Designing a minibinder against a Solitalea SRPBCC domain protein

The target is a ligand-binding SRPBCC domain-containing protein from Solitalea, and the sequence may cover just one domain of it.

Target sequence: MRIYITTKINQKPDRVFSLFNKELFLALVPPGLKVQLLRFDGCKTGDEVHLLIKFPFAEQKWFSKITAHSFSDSNYSFIDEGIELPFFIKQWKHIHTVKSGESDNCSEIIDDISFESGSIIIGWLVYPFLYFTFLYRRPIYKQFLDV

Starting binder sequence: MDEAVEFLLFLIFSVKDERARRILIEALRILANITDEDEEEEFKEIREKIEELSGEDNEGLKEWLEHLLAQFESMDEDQKEELKEKFREVLERV

Modelled complex:
């Protein structure tokens, strides 16, 4: 299943990407989710990000590894893949891209997500939940980066 | 426990607004008991309940429910019955 979300930012790509740090990733957590950041290495191949998502009656691990990256002045991309995932996700691949937008002074942030669940029914239930989780990033990106 | 049932319980208990949680549970109850003859009228009732969800905090739940209705409408009868059984199992636990 695939989620593909773009966000337009009125800043140059290198400036936008320079702010892809621990602070931004914590700000992107949706309202109502409690998250403990256990590890944050960065966005380069071999780096890992470890989250513990705290629900009232359960905790869920979301551990990912950066499997590839490609950085240039006008196009920054990196791929995170799931190592250990919540029970409703069996496979996770997230391609992050920050590239030039309509002009050199504008950027597009692309969240390109592929995931699989344990069955087709679980996938149908999980898809809109994940879609919203990542759609909530758009206003946060603008608040944090479009200054 | 079945993973679909576990996900639905997880979703229900993740909704902070008590009124919104009750709307979610009621929508699942309507779908669990829906018949072919009642489908159009019951979907209308669920959509009216979805419109009662106000505020930005409930926009995600509103869209999740609208997506669920669209998917349910497109399912074959075997898929619908399997999903209804998941809803019934969830409703026994809430």
């Amino acid at each position: 299943m695939r989620i593909y979300i773009t966000t337009k930012i009125n800043q140059k790509p290198d400036r936008v990407f320079s702010l892809f740090n621990k602070e931004l990733f914590l700000a992107l957590v949706p309202p109502g989710l409690k998250v403990q950041l256990l590890r944050f290495d960065g966005c380069k191949t071999g780096d890992e990000v470890h989250l513990l998502i705290k629900f009232p009656f359960a905790e869920q691990k979301w551990f990912s590894k950066i499997t590839a990256h490609s950085f240039s002045d006008s196009n920054y991309s990196f791929i995170d893949e799931g190592i250990e995932l919540p029970f409703f996700i069996k496979q996770w691949k997230h391609i992050h891209t920050v590239k030039s937008g309509e002009s050199d002074n504008c950027s597009e942030i692309i969240d390109d997500i592929s995931f699989e669940s344990g069955s087709i029914i679980i996938g149908w239930l999980v898809y809109p939940f994940l879609y919203f989780t990542f759609l909530y990033r758009r206003p946060i990106y603008k608040q944090f980066l479009d200054v | 426990m079945d993973e679909a049932v576990e996900f639905l319980l997880f979703l229900i208990f993740s909704v902070k607004d008590e009124r919104a949680r009750r709307i979610l549970i009621e929508a699942l109850r309507i779908l669990a008991n829906i018949t072919d003859e009642d489908e159009e009228e019951e979907f209308k009732e669920i959509r009216e309940k979805i419109e009662e969800l106000s505020g930005e905090d409930n926009e995600g739940l509103k869209e999740w429910l609208e997506h669920l209705l669209a998917q349910f409408e497109s399912m074959d009868e075997d898929q619908k019955e399997e999903l209804k059984e998941k809803f019934r199992e969830v409703l026994e636990r809430v």

Every structure and outcome here reflects how a prediction model sees the interface, and none comes from an experiment.

What happens when the binder's first helix takes p.Phe13Asp and the following loop takes p.Lys16Glu? This variant is expected to be a stronger binder than the starting design. Phe13 lies against target Phe57, whereas Asp13 meets Pro56, and residue 16 stays beside target Gly32. Binder Met1 and Leu9 take over at Phe57, and Glu3 reaches target Phe87, although Phe10 loses target Phe88. The benefit may come from this resettling of the helix. Both replacements are kept in the reference, the best design so far, on which each new variant is built and against which it is judged.

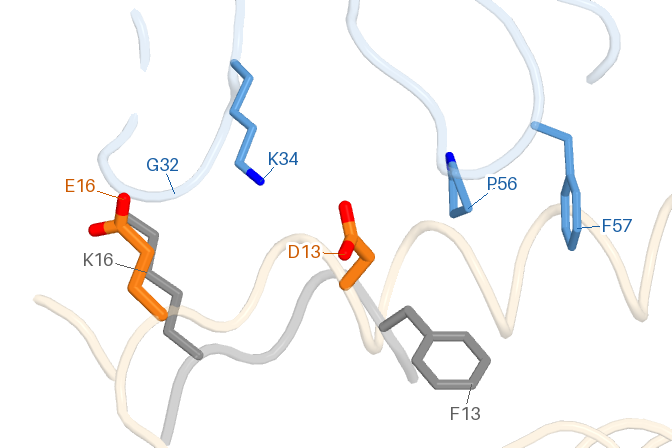
The replacements p.Phe13Asp and p.Lys16Glu near target Gly32, Lys34, Pro56 and Phe57, with old side chains gray, new ones orange and target residues blue. The close-ups each come from a single predicted structure, whose polar contacts are dashed; the discussion ignores those that don't recur across predictions.

How do p.Glu63Phe and p.Trp64Tyr, neighbors in helix 4, affect the design? Together they are predicted to strengthen binding. Glu63 touches only target Phe132, while Phe63 also covers Pro128 and Tyr131, plausibly because a ring suits this nonpolar surface better than a carboxylate. Tyr64 preserves the tryptophan's contacts with target Leu125, Pro128 and Phe129, including a hydrogen bond to the Leu125 backbone. Binder Leu11 loses target Phe129. The pair joins the reference.

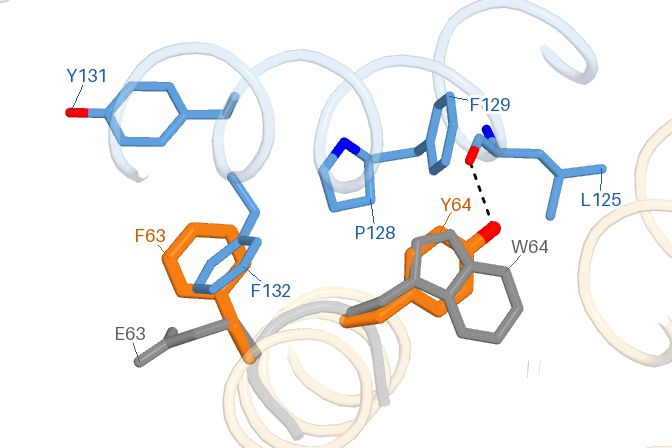
The replacements p.Glu63Phe and p.Trp64Tyr with target Leu125, Pro128, Phe129, Tyr131 and Phe132.

What if positions 13 and 16 change again, with p.Asp13Leu and p.Glu16His? The combination is predicted to be neutral, so the reference stands. Leu13 trades target Pro56 for Phe57, which binder Phe10 now also meets, and His16 loses the glutamate's faint contact with target Gly32. A hydrophobic side chain at position 13 seems to offer no clear advantage.

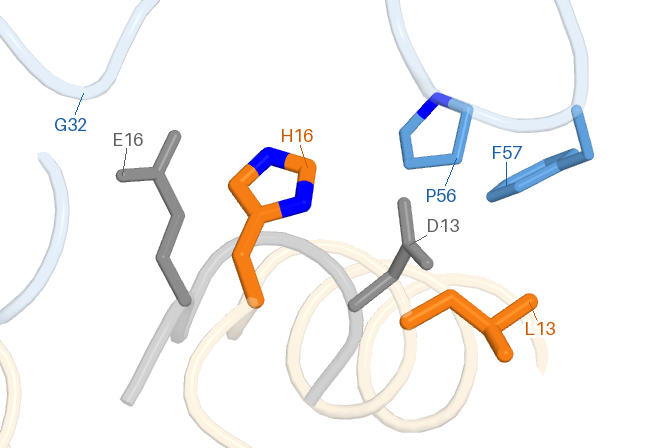
The replacements p.Asp13Leu and p.Glu16His beside target Gly32, Pro56 and Phe57.

What comes of combining p.Ser14Met in helix 1 with p.Gln71Ala in helix 4? The pair is predicted to stabilize the complex. Ser14 has no consistent partner, but Met14 reaches target Gly32, Leu33 and Phe129. Binder Leu11 regains Phe129 and Glu6 picks up target Phe57, while Ala71 gives up the glutamine's contact with target Trp124. A long, flexible side chain filling nonpolar space is the likeliest explanation, though neither replacement is tested alone. Both are carried forward.

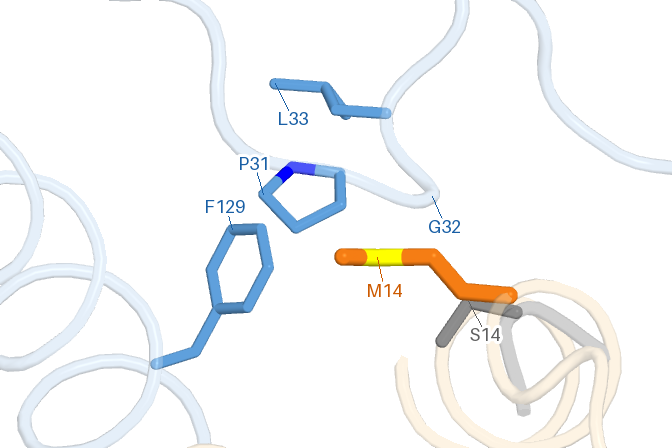
The replacement p.Ser14Met with target Pro31, Gly32, Leu33 and Phe129.

How does the binder respond to p.Phe63Met in helix 4 and p.Glu82Leu in helix 5? It is expected to be a weaker binder, and neither is kept. In the reference, Phe63 spans target Pro128, Tyr131, Phe132 and Leu135, but Met63 retains only Phe132, and nearby binder Glu59 and Tyr64 also lose packing. Leu82 meets target Ile121 just as the glutamate does. This patch probably calls for the breadth of a ring, beyond hydrophobicity alone.

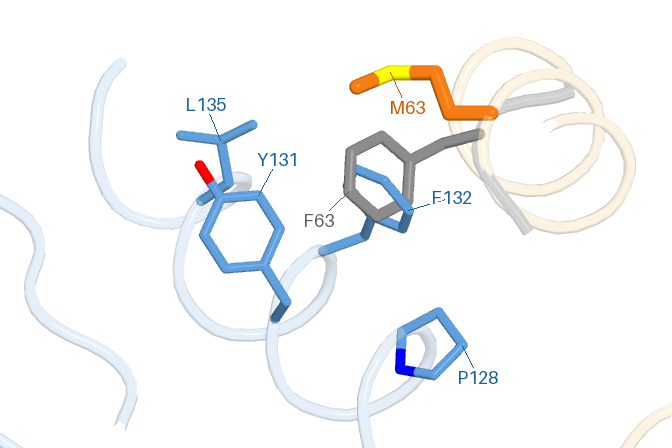
The replacement p.Phe63Met facing target Pro128, Tyr131, Phe132 and Leu135.

What do p.Glu6Lys and p.Phe10Arg do in helix 1? They are predicted to weaken binding sharply and are discarded. In the reference, Glu6 lies against target Phe57 and Phe87, and Phe10 nestles among Leu33, Phe55 and Phe129. The variant cannot be placed reliably on the target, so its contacts are unknown. Putting a charge into the oily surroundings of Phe10 is a plausible cause, but Lys6 may contribute.

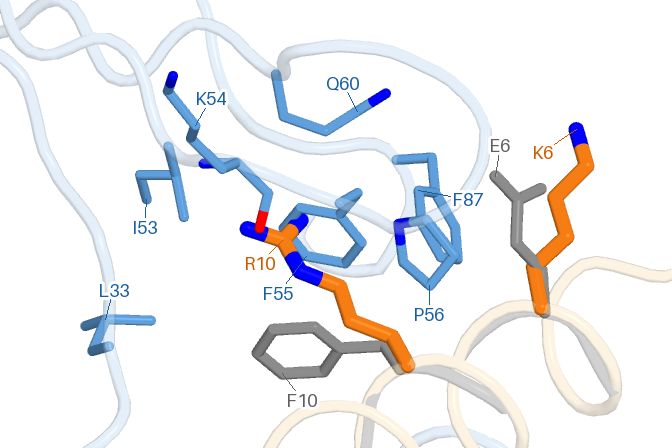
The replacements p.Glu6Lys and p.Phe10Arg, overlaid on the reference pose, near target Leu33, Phe55, Pro56 and Phe87.

What is the effect of p.Glu59Arg in helix 4 with p.Gln79Ser in helix 5? Predicted binding is essentially unchanged, as is the reference. Residue 59 touches target Phe132 with either charge, and the shorter Ser79 still reaches target Trp124. Binder Glu6 loses target Phe57. Neither replaced position appears demanding.

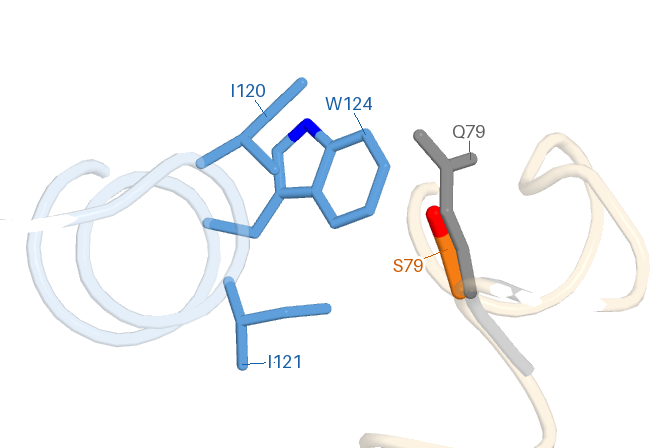
The replacement p.Gln79Ser near target Ile120, Ile121 and Trp124.

How do p.Glu6Ser in helix 1 and p.Leu83Ile in helix 5 fare? They are predicted to be neutral and are not adopted. Ser6 holds target Phe87 but loses Phe57. Ile83 contacts target Ile121 and Leu125 as leucine does, suggesting that either branched hydrocarbon fits here.

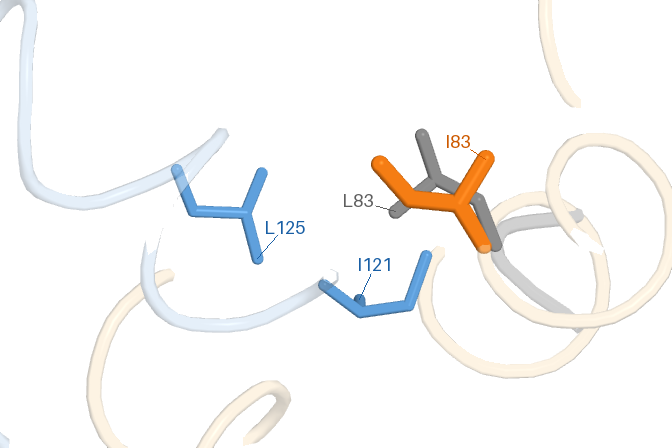
The replacement p.Leu83Ile with target Ile121 and Leu125.

And if p.Leu83Ile comes with p.Met75Tyr, in the loop before helix 5? This pairing is predicted to be deleterious and is dropped. Tyr75 stays against target Trp124, Ile83 keeps target Ile121 and Leu125, and binder Glu6 loses target Phe57. Since Ile83 is tolerated in the previous variant, suspicion falls on the tyrosine, but the contacts do not explain the result.

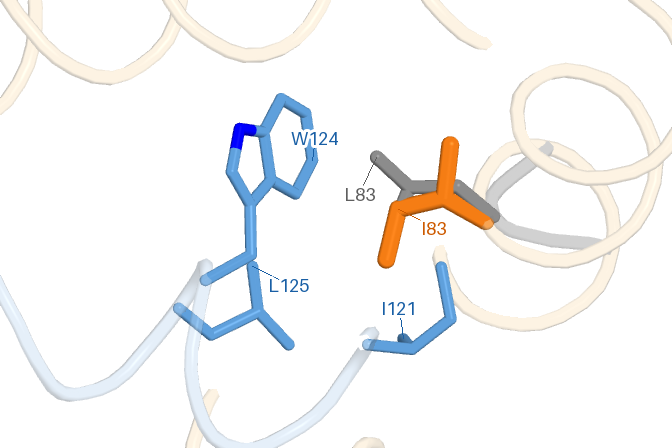
The replacement p.Leu83Ile near target Ile121, Trp124 and Leu125.

What follows from p.Ala4Trp in helix 1 and p.Gly60Val in helix 4? The variant is expected to be a much weaker binder and is set aside. In the reference, Ala4 only grazes target Ile122 and Leu125, and Gly60 grazes Phe132. With the larger residues, no dependable binding arrangement emerges. One or both positions may need to stay small to let the helices approach the target.

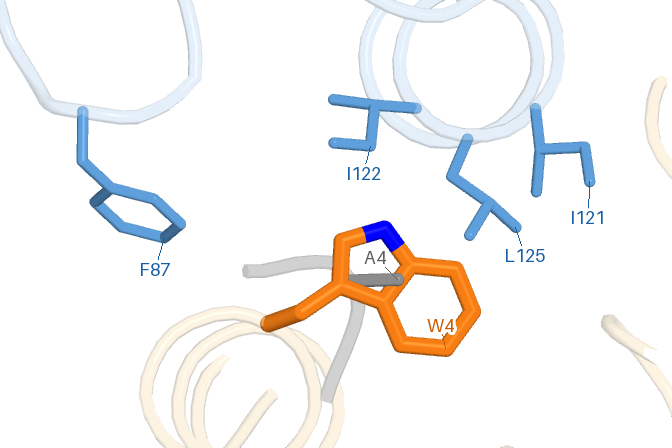
The replacement p.Ala4Trp with target Phe87, Ile121, Ile122 and Leu125.

What about p.Glu3Asp in helix 1 and p.Gln79Asn in helix 5, each shortening a side chain? They make little predicted difference to binding, and the reference remains. Asp3 keeps target Phe87 and Ile122 but loses the glutamate's salt bridge to Lys90. Asn79 leaves target Trp124 and brushes Ile120 and Ile121. The salt bridge therefore looks dispensable.

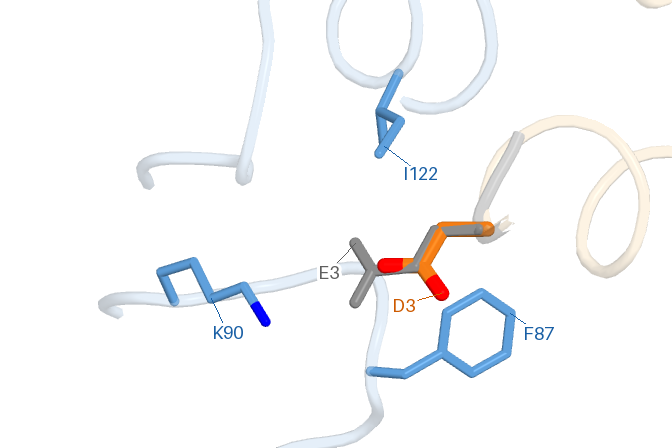
The replacement p.Glu3Asp beside target Phe87, Lys90 and Ile122.

Where do p.Phe7Trp in helix 1 and p.Phe63Ser in helix 4 lead? They are predicted to destabilize the complex greatly, so both are rejected. Trp7 retains the phenylalanine's contacts with target Phe87, Phe88, Leu125, Val126 and Phe129 and adds a hydrogen bond to the Leu125 backbone. However, binder Phe10 and Leu11 lose Phe129, and Ser63 keeps only target Phe132. Losing the ring at 63 probably hurts, as with methionine, and the bulkier Trp7 may also displace its neighbors.

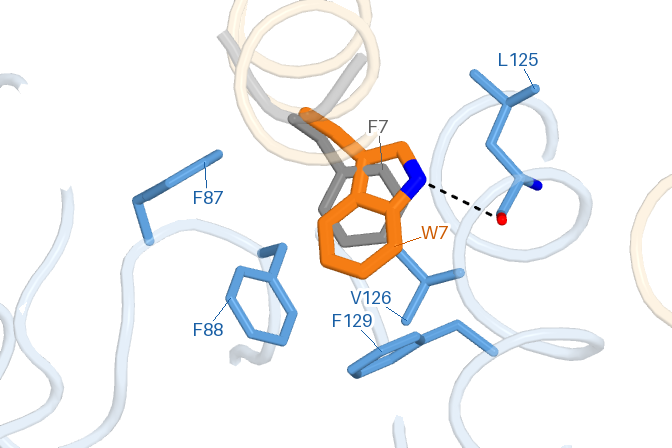
The replacement p.Phe7Trp among target Phe87, Phe88, Leu125, Val126 and Phe129.

How do the adjacent helix 1 replacements p.Glu6Tyr and p.Phe7Val perform? They are predicted to weaken binding and are not retained. Val7 still touches target Phe87, Phe88 and Val126 but falls short of Leu125 and Phe129. Tyr6 keeps Phe87 and loses target Phe57. Binder Met1 also loses Phe57, and Glu3 parts from target Lys90 and Ile122. Valine may be too small to fill this hydrophobic site.

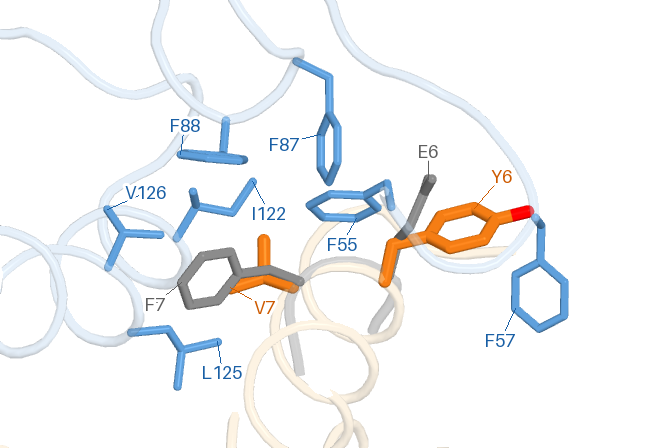
The replacements p.Glu6Tyr and p.Phe7Val with target Phe55, Phe57, Phe87, Phe88, Ile122, Leu125 and Val126.

What if p.Glu6Tyr is paired with p.Met1Leu at the binder's N-terminus? The variant is expected to bind about as well as the reference, which stays in place. Tyr6 now meets target Phe55, Pro56 and Phe87 and hydrogen-bonds to the Pro56 backbone, while binder residues 1, 6 and 9 all lose target Phe57. These changes may cancel out. Tolerance of Tyr6 here points to Val7 as the likelier problem in the previous variant.

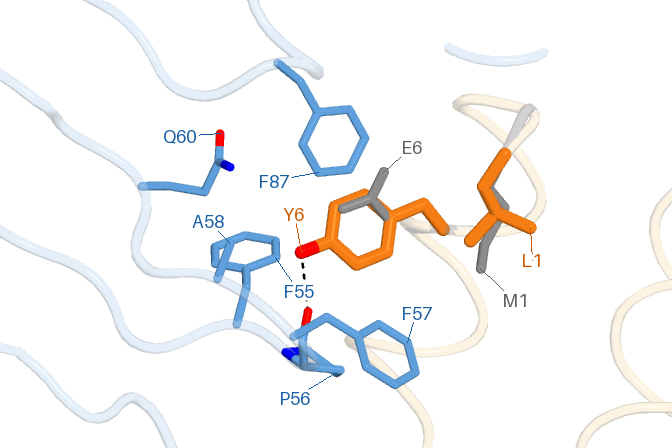
The replacements p.Met1Leu and p.Glu6Tyr near target Phe55, Pro56, Phe57 and Phe87.

How does p.Glu3Pro in helix 1 work alongside p.Gln79Asn in helix 5? The predicted effect is neutral, and neither is carried forward. Pro3 keeps target Phe87 and Ile122 without the salt bridge to Lys90, Asn79 this time stays on target Trp124, and binder Glu6 loses target Phe57. Proline is often accepted in the first turn of a helix, which may explain its tolerance here.

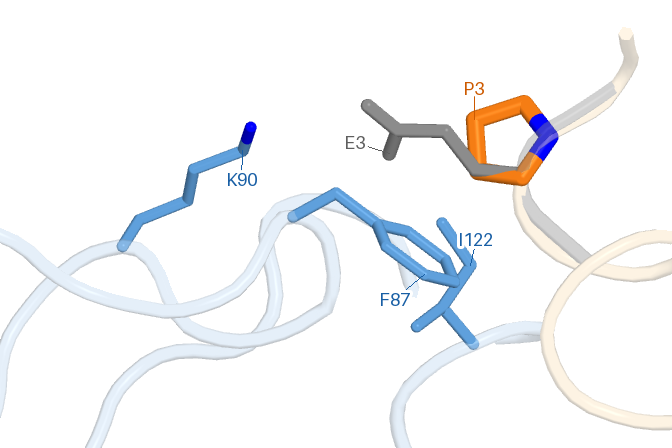
The replacement p.Glu3Pro beside target Phe87, Lys90 and Ile122.

What do p.Tyr64His and p.His67Glu change in helix 4? They are predicted to destabilize the complex, so the reference is kept. His64 preserves the hydrogen bond to the target Leu125 backbone and the contact with Pro128, but loses the tyrosine's packing against Leu125 and Phe129. Glu67 touches Pro128 as histidine does. The hydrogen bond alone seems insufficient, although a charge beside this nonpolar surface could also be costly.

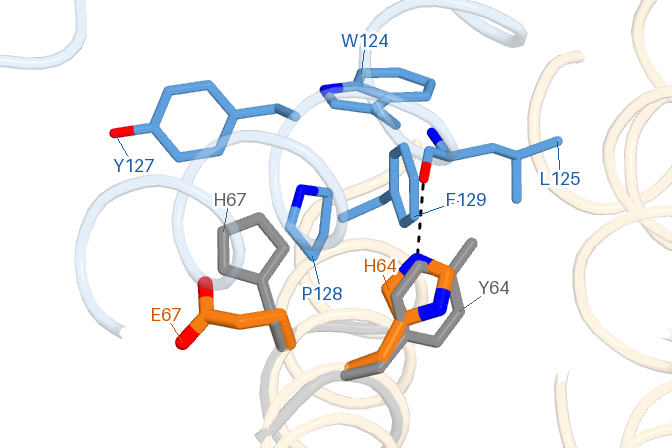
The replacements p.Tyr64His and p.His67Glu with target Trp124, Leu125, Tyr127, Pro128 and Phe129.

What results from p.Leu8Tyr in helix 1 and p.Glu16Gln in the following loop? The pair is predicted to be strongly deleterious and is left behind. Tyr8 touches target Leu125 as leucine does, and Gln16 loses a marginal contact with target Lys34. Binder Tyr64 loses its packing against Leu125 and Glu59 loses target Phe132, while Gln79 gains target Ile121. The larger Tyr8 may push helix 4 out of place, but the contacts only partly account for so large an effect.

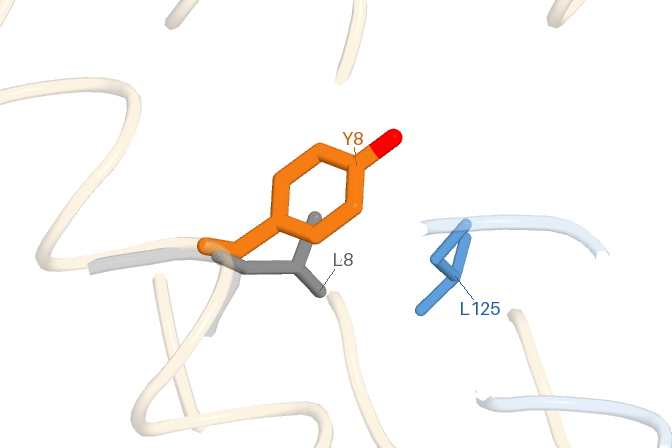
The replacement p.Leu8Tyr next to target Leu125.

What happens with p.Glu6Met in helix 1 and p.Glu48Arg in helix 3? They are predicted to leave binding about the same and are not adopted. Met6 keeps target Phe87 but loses Phe57, as do binder Met1 and Leu9. Residue 48 has no lasting target contact with either charge, so its reversal probably matters little.

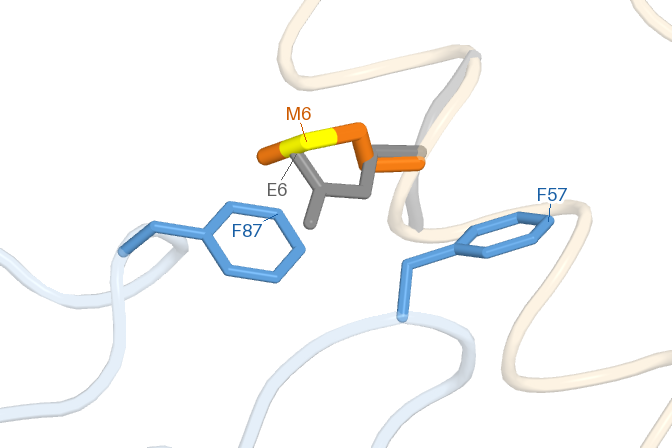
The replacement p.Glu6Met with target Phe57 and Phe87.

The best design overall carries p.Phe13Asp, p.Ser14Met, p.Lys16Glu, p.Glu63Phe, p.Trp64Tyr and p.Gln71Ala. It is expected to be a much stronger binder than the starting design, and its interface is modelled with confidence.

Final binder sequence: MDEAVEFLLFLIDMVEDERARRILIEALRILANITDEDEEEEFKEIREKIEELSGEDNEGLKFYLEHLLAAFESMDEDQKEELKEKFREVLERV

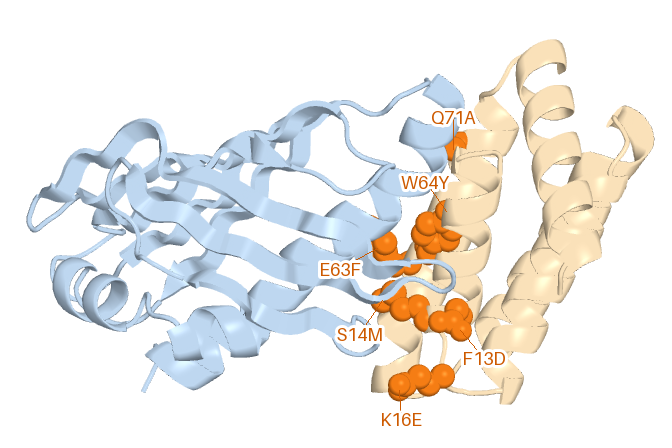
The whole final complex, with the target pale blue, the binder pale orange and side chains that differ from the start as orange spheres.

The predictions favor a binder that covers this target's hydrophobic helix and neighboring loops with well-fitted nonpolar side chains. Since replacements come in pairs, the preferences at single positions are inferences. In binder helix 1, they are Phe7 between target Phe87, Phe88, Leu125 and Phe129, Leu8 against Leu125, Phe10 against Leu33 and Phe55, and Met14 reaching Leu33 and Phe129. In helix 4, they are a broad ring at 63 over target Pro128, Tyr131, Phe132 and Leu135, and a large aromatic residue at 64 that both packs against Leu125 and hydrogen-bonds to its backbone. Binder Met75 and a branched hydrophobic residue at 83 cover target Trp124 and Ile121.

Binder positions 3, 6, 13, 59 and 79 accept some variety, and neither the salt bridge to target Lys90 nor extra hydrogen bonds appear decisive. The predictions argue against smaller side chains at 7, 63 or 64, a charge at 10, tyrosine at 8 or 75, and added bulk at 4 and 60 together.